A phenylalanine near the target's N terminus stands out at this site, surrounded by side chains from two binder helices. The target is a co-chaperone DjlA N-terminal domain-containing protein from unclassified Zetaproteobacteria, and its partner is a 90-residue minibinder. All structures and binding effects here are inferred by computation, not observed.

Target sequence: MLKRLKDLFGANADDFPADEHDIATAVAALMVEVMLMDGRMDDAEHNMIASLLQRRFGLDDDEIQTLIARATRAADKAHDLFQFTSRIIKAYAIEQRSGIIRELWGVAMADGHVDAYEEQVIRRIAELIGVHHKHFIDAKIQARESRHE

Starting binder: SELKALADAIEALEQLIAKFKAGEVTMDESIEFLEKAFSHTPMFRQLMRKAIKEFEKTGFDDETDEGMELLLRLFLNRVKKQYERIKAQQ

The predicted pose of the binder on its target:
Amino acid sequence: MLKRLKDLFGANADDFPADEHDIATAVAALMVEVMLMDGRMDDAEHNMIASLLQRRFGLDDDEIQTLIARATRAADKAHDLFQFTSRIIKAYAIEQRSGIIRELWGVAMADGHVDAYEEQVIRRIAELIGVHHKHFIDAKIQARESRHE
Amino acid sequence: SELKALADAIEALEQLIAKFKAGEVTMDESIEFLEKAFSHTPMFRQLMRKAIKEFEKTGFDDETDEGMELLLRLFLNRVKKQYERIKAQQ
């Protein structure tokens, strides 16, 4: 039974599968891009990113810290968003991509304010991953409603 | 939501374990159920991988019903721990 489960769940190595690692890094790097307009991330933004990534990828606290550090380095080195958004397109159906946009809004709203830069970055990401304007707006509303509950 | 998905998973796994212990489902049928229910969601994939690593440390025979039951319980524990972690964030 164990060999079959390892094949089905991608557990043939001791590590996170490399392609799933790249996808998690891409999602985390997009979250970091939304937040690093002045090169600093506050505690509320960091905690929101950590919580969202734990929920999405089932990671523990040490794994989250490692992922955020890797994603920050990837975001700092990136010339544009394409390396991250291309992985999202390959990995996720359109319905799942709308969920990523909602999470980006959640990150932007973590300190209670969304500035014009953050909104423009999220809009650019939505365009790059093929999320239609209607779903981009719906995701903003859903993220705002989640803050109040 | 992730919390609802985790709650549904806990219920499904408890039922699967009960049926497996009663001989109502086979090892192959249990693996097929796990594939269909959990192998497409990144969160559940990671929780299963952690359960498999934990199982390997026990030294149990993975071709026995006792081994299968242990793996199902380890996975259920991982799902329950994730449920409590996410619940605490609310």
């Amino acid at each position: 039974m164990l060999k079959r489960l390892k094949d089905l769940f991608g557990a043939n190595a001791d590590d996170f599968p490399a392609d799933e690692h790249d996808i998690a890094t891409a999602v985390a790097a997009l979250m970091v891009e939304v937040m690093l307009m002045d090169g600093r991330m506050d505690d509320a933004e960091h905690n929101m990113i950590a919580s969202l990534l734990q929920r999405r990828f089932g990671l523990d606290d040490d794994e989250i810290q490692t992922l955020i550090a890797r994603a920050t380095r990837a975001a700092d080195k990136a010339h544009d968003l394409f390396q991250f958004t291309s992985r999202i397109i390959k990995a996720y159906a359109i319905e799942q991509r709308s969920g990523i946009i909602r999470e980006l809004w959640g990150v932007a709203m973590a300190d209670g304010h969304v500035d014009a830069y953050e909104e423009q970055v999220i809009r650019r990401i939505a365009e790059l991953i093929g999320v239609h304007h209607k779903h981009f707006i719906d995701a903003k509303i859903q993220a705002r409603e989640s803050r109040h509950e | 939501s992730e919390l609802k998905a985790l709650a549904d998973a806990i219920e499904a796994l408890e039922q699967l374990i009960a049926k497996f212990k009663a001989g109502e489902v086979t090892m192959d049928e249990s693996i097929e159920f796990l594939e269909k229910a959990f192998s497409h969601t990144p969160m559940f994939r990671q929780l299963m991988r952690k359960a498999i690593k934990e199982f390997e440390k026990t030294g149990f025979d993975d071709e026995t019903d006792e081994g299968m039951e242990l793996l199902l319980r380890l996975f259920l524990n991982r799902v329950k721990k994730q449920y409590e972690r996410i619940k605490a964030q609310q």

That phenylalanine is target Phe9. Each variant edits the incumbent, the best binder so far.

In which direction does Pro42→Met shift affinity for the target?

Prediction: Upward; affinity likely rises. In binder helix 3, proline touches only target Phe57, while methionine also reaches Glu20 and Ile23. The longer nonpolar side chain probably fills space that proline leaves empty. This variant becomes the incumbent.

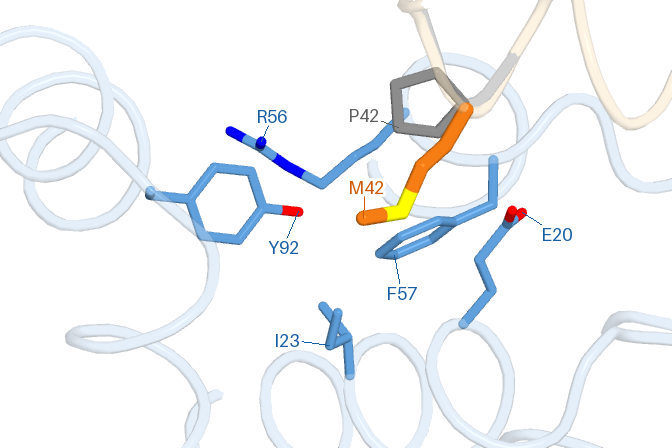
Pro42→Met, old side chain gray and new orange, with target Glu20, Ile23 and Phe57 in blue. Dashes in these pictures mark polar contacts in a single prediction; the discussion ignores those that don't recur across predictions.

Does Gln46→His/Arg78→Gln leave the target bound more firmly than the incumbent does?

Prediction: Yes, far more firmly. In helix 3, histidine keeps glutamine's contact with target Phe16 and hydrogen bond to target Glu63, and adds packing against Leu59 and Glu63. Binder position 78 has no steady contact either way, so the ring is the likelier cause, though neither edit is tested alone. Both carry forward.

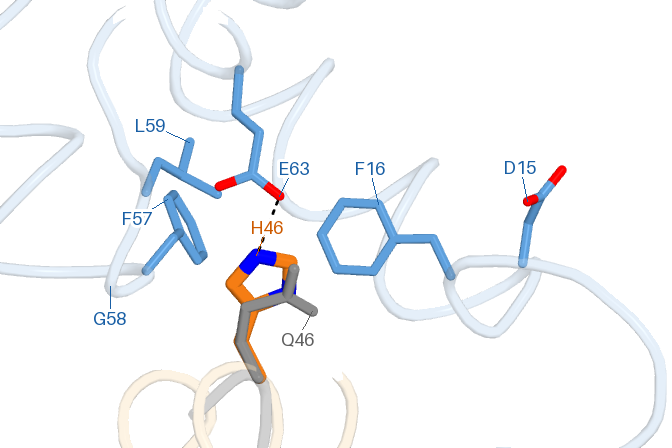
Gln46→His beside target Phe16, Leu59 and Glu63.

Does Arg49→Lys/Lys50→Asn/Phe55→Ile make the association less stable?

Prediction: Yes, much less stable. Along helix 3, Lys49 stays positive but loses arginine's salt bridge to target Glu20 and hydrogen bond to the Phe9 backbone. Asn50 gives up salt bridges to target Asp60 and Glu63, and Ile55 loses target Met1. Any of these losses could contribute. The incumbent stays.

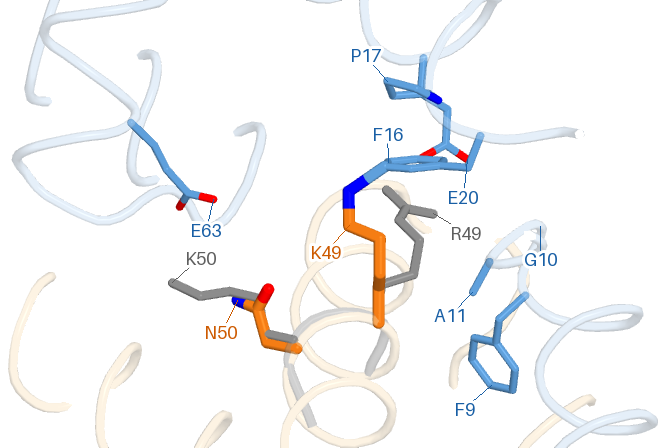
Arg49→Lys/Lys50→Asn with target Phe9, Glu20 and Glu63.

Does Asp62→Tyr/Arg85→His leave binding intact?

Prediction: No, it greatly impairs binding. In a binder loop, Asp62 hydrogen-bonds to the backbone of target Met1 and Leu2, whereas tyrosine merely rests against Leu2. In helix 4, His85 trades arginine's bond to the target Leu59 backbone for one to Gln54. Losing these backbone anchors may be the cost, and neither edit is kept.

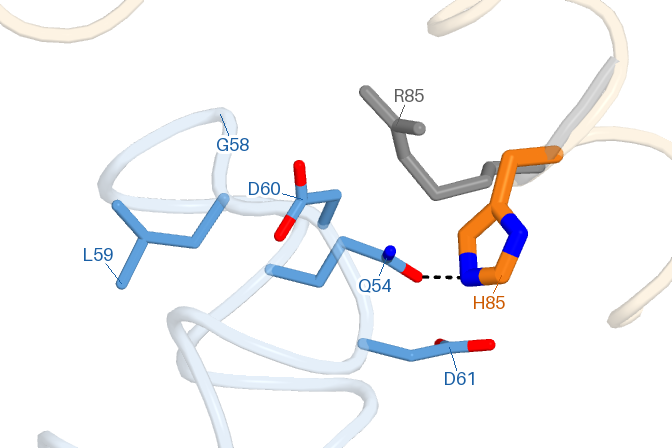
Arg85→His near target Gln54, Leu59 and Asp60.

Is Ser39→Thr/Leu71→Met likely to make the binder stickier?

Prediction: No, likely unchanged. Loop position 39 still touches target Phe9, and position 71 in helix 4 still meets target Met1 and Leu5, as suits two conservative swaps. The incumbent stands.

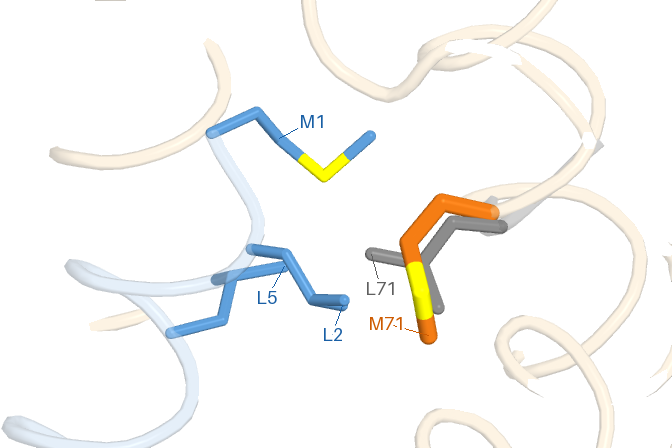
Leu71→Met beside target Met1, Leu2 and Leu5.

Which way does His46→Arg/Glu56→Trp/Arg85→Asn move affinity?

Prediction: Downward; affinity likely drops sharply. The variant cannot be placed reliably on the target, so its contacts are unknown. The edits remove the histidine ring, Glu56's salt bridge from helix 3 to target Lys6, and the arginine that reaches target Leu59, all plausible losses. None is adopted.

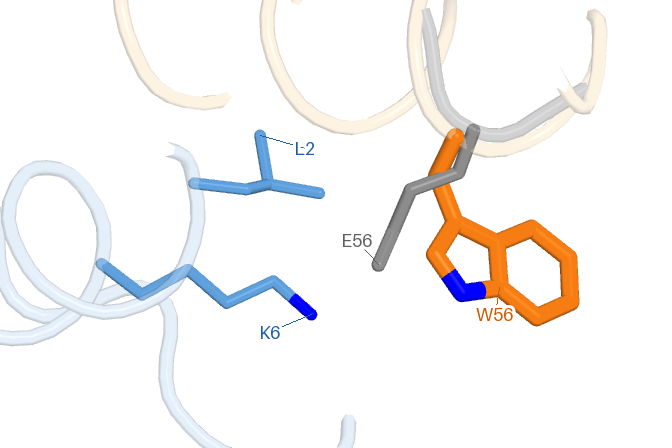
Glu56→Trp, overlaid on the incumbent's pose, near target Leu2 and Lys6.

Is the target held more firmly with Leu71→Met/Lys80→Gln/Ile86→Val than by the incumbent?

Prediction: Yes, more firmly. In helix 4, Met71 still meets target Met1 and Leu5, Val86 still meets target Arg55, and position 80 remains without a steady partner. Binder Gln89 even loses a hydrogen bond to target Ser51, so the contacts do not explain the gain. All three edits join the incumbent.

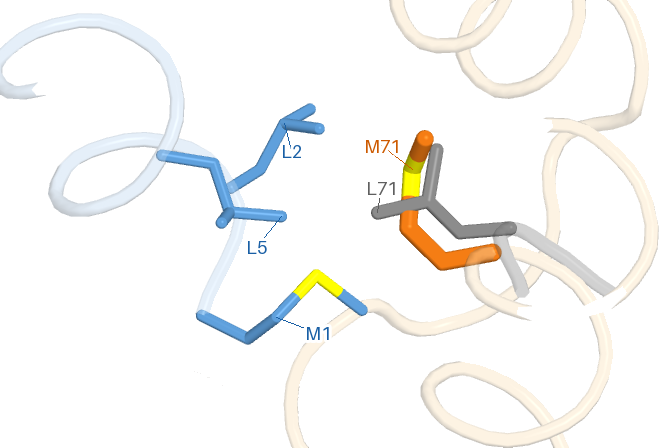
Leu71→Met with target Met1, Leu2 and Leu5.

Does Arg49→Val/Met71→Val destabilize the association?

Prediction: Yes, it becomes less stable. Val49 still touches target Ala11 and Pro17 but cannot make arginine's polar links to Glu20 and Phe9. Val71 keeps target Met1 and loses Leu5. Valine may be too short at both positions, and the variant is dropped.

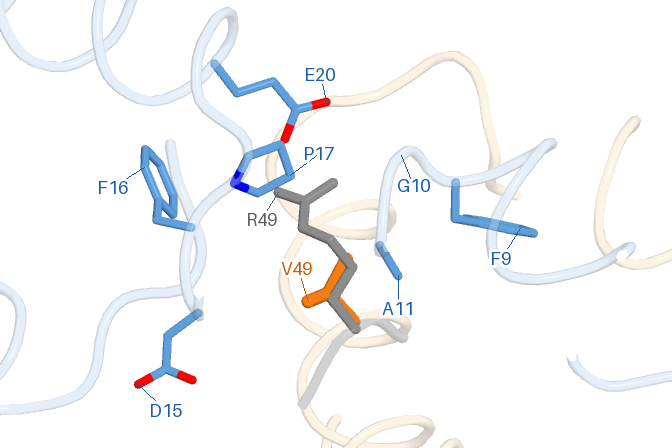
Arg49→Val among target Phe9, Ala11, Pro17 and Glu20.

Is binding preserved with Asp28→Tyr/Arg85→Ser?

Prediction: No, it is severely impaired. In helix 2, Tyr28 forfeits aspartate's salt bridge to target Arg4 and finds no steady replacement. Ser85, like histidine earlier, bonds to target Gln54 instead of the Leu59 backbone, apparently a poor exchange, although the two edits' effects cannot be separated. The incumbent remains.

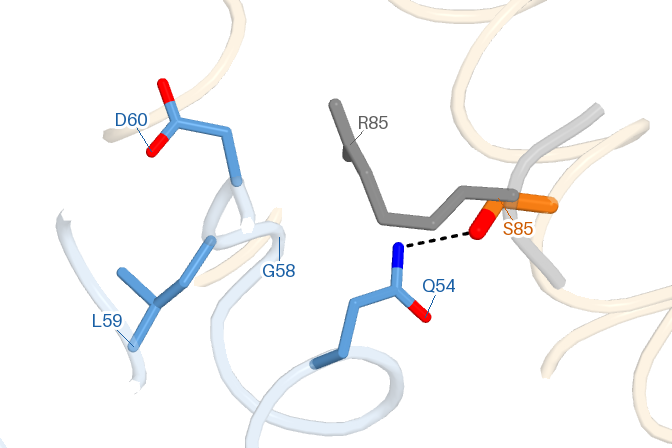
Arg85→Ser near target Gln54, Leu59 and Asp60.

Should Glu56→Arg/Gln89→Val make the binder stickier?

Prediction: No, likely far less sticky. Arg56 puts a positive charge beside target Lys6, probably turning attraction into repulsion. Near the end of helix 4, Val89 still touches target Ser51 but lacks the amide that bonds to Gln54 and Arg55. Both edits are discarded.

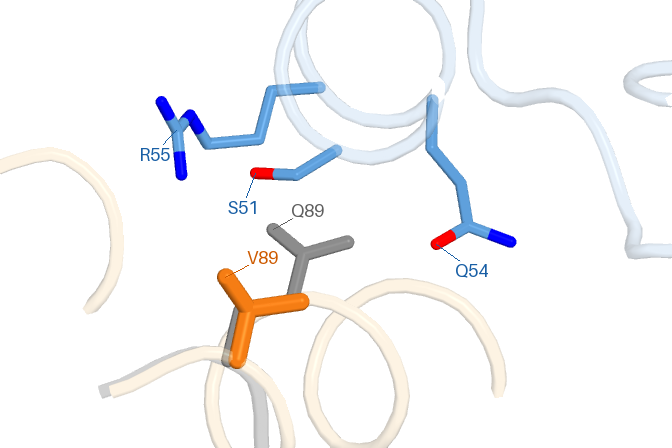
Gln89→Val beside target Ser51, Gln54 and Arg55.

In which direction does Glu35→Leu/Lys50→Ile shift affinity?

Prediction: Downward, likely by a lot. No dependable bound arrangement emerges, so any explanation is tentative. In the incumbent, Glu35 in helix 2 lies against target Leu8, and Lys50 pairs with target Asp60 and Glu63, charges that isoleucine cannot complement. Neither edit is kept.

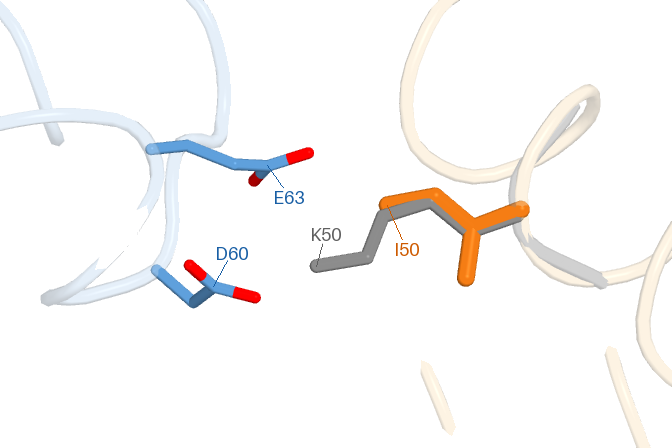
Lys50→Ile, overlaid on the incumbent's pose, near target Asp60 and Glu63.

Does Glu32→Asp/Gln89→Asn give a firmer hold than the incumbent's?

Prediction: No, a less firm one. Each side chain shortens by one carbon. In helix 2, Asp32 retains the salt bridge to target Arg4, while Asn89 keeps target Gln54 but loses Ser51 and Arg55. Binder Arg85 also loses its backbone bond to target Leu59. Reach at position 89 may therefore matter. The incumbent stays.

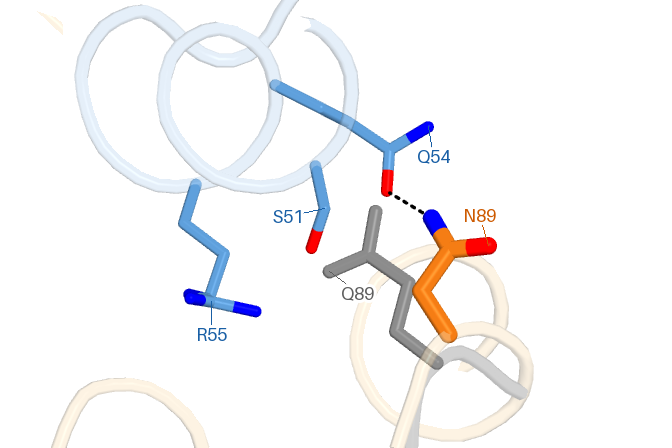
Gln89→Asn with target Ser51, Gln54 and Arg55.

Does Glu56→Arg/Asp62→Met make the complex less stable?

Prediction: Yes, far less stable. Arg56 again replaces a salt bridge with a like charge near target Lys6. Met62 touches target Met1, Leu2 and now Leu5, but loses aspartate's backbone hydrogen bonds. The added nonpolar contact apparently cannot offset the losses, and the variant is set aside.

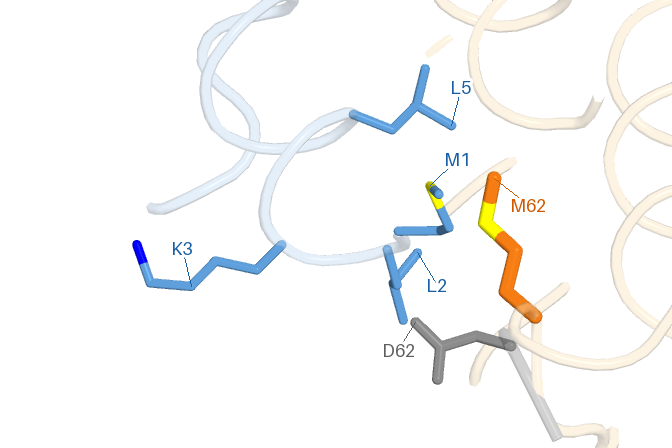
Asp62→Met beside target Met1, Leu2 and Leu5.

Does Ser39→Thr alone leave binding intact?

Prediction: Yes, essentially untouched. Either small loop residue rests against target Phe9, and threonine's extra methyl group finds no new partner. The incumbent keeps serine.

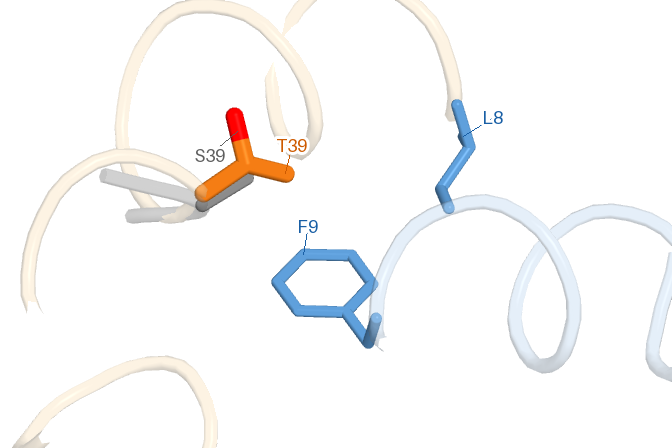
Ser39→Thr next to target Leu8 and Phe9.

Is Arg49→Asn/Glu63→Phe/Val86→Trp likely to make the binder stickier?

Prediction: No, likely much less sticky. Asn49 keeps only target Ala11, losing Phe9, Pro17 and Glu20. In the binder's loop, Phe63 only grazes target Met1, whose backbone the glutamate hydrogen-bonds. Trp86, like valine, lies against target Arg55. The lost polar links are the likeliest cause, and the incumbent stands.

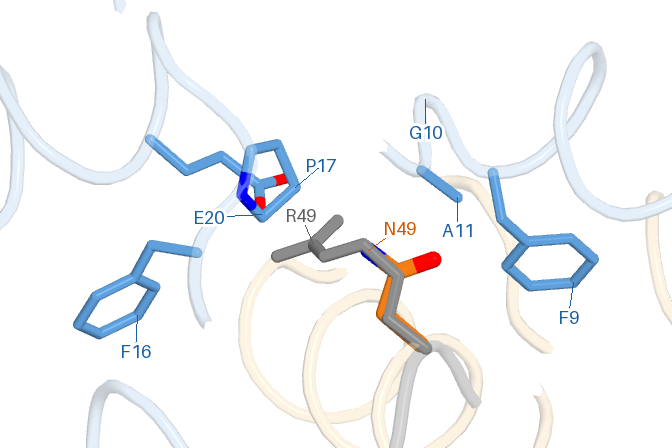
Arg49→Asn among target Phe9, Ala11, Pro17 and Glu20.

Which way does Met43→Arg move affinity?

Prediction: Downward; affinity likely drops. Both side chains reach from helix 3 to target Phe57, so the contacts offer no clear reason. A charged group may simply suit this aromatic neighbor less well. Methionine stays.

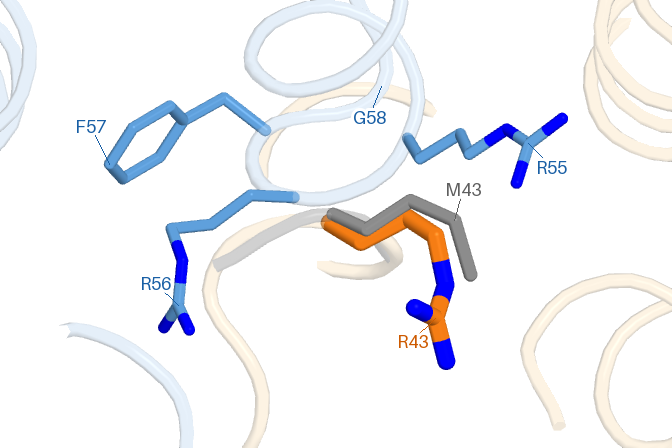
Met43→Arg near target Arg55, Arg56 and Phe57.

The best design overall carries Pro42→Met/Gln46→His/Leu71→Met/Arg78→Gln/Lys80→Gln/Ile86→Val. It is predicted to bind far better than the starting binder, with a confidently modelled interface.

Final sequence: SELKALADAIEALEQLIAKFKAGEVTMDESIEFLEKAFSHTMMFRHLMRKAIKEFEKTGFDDETDEGMELMLRLFLNQVQKQYERVKAQQ

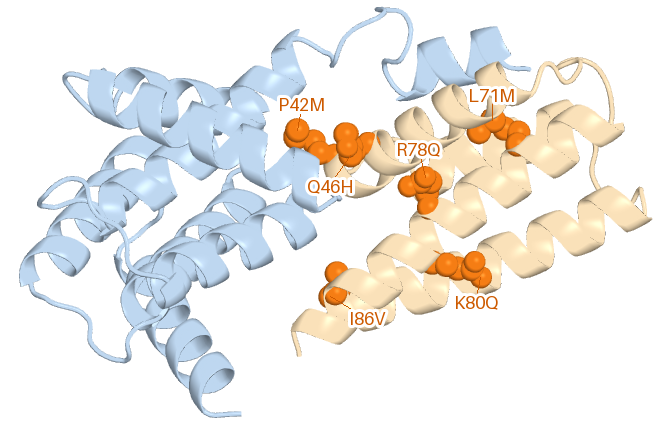
The final complex, target pale blue and binder pale orange, with side chains that differ from the start as orange spheres.

Against this target, the predictions favor nonpolar packing bordered by well-matched polar side chains. The clearest evidence supports methionines at binder positions 42 and 43 beside target Phe57, and histidine at 46 probably helps against target Phe16, Leu59 and Glu63. Binder Phe55 and Met71 cover the target's nonpolar N terminus, while binder Phe38, Arg45 and Met48, never edited, surround target Phe9.

Evidence from combined edits favors keeping charges complementary: binder Arg49 for target Glu20, Lys50 for target Asp60 and Glu63, Asp28 for target Arg4, and Glu56 for target Lys6. It also favors binder Asp62, Glu63 and Arg85 for hydrogen bonds to the target's backbone, and Gln89 for reaching target Gln54 and Arg55. The predictions discourage shortening these polar side chains, exchanging them for nonpolar bulk, or placing arginine at binder position 43 or 56.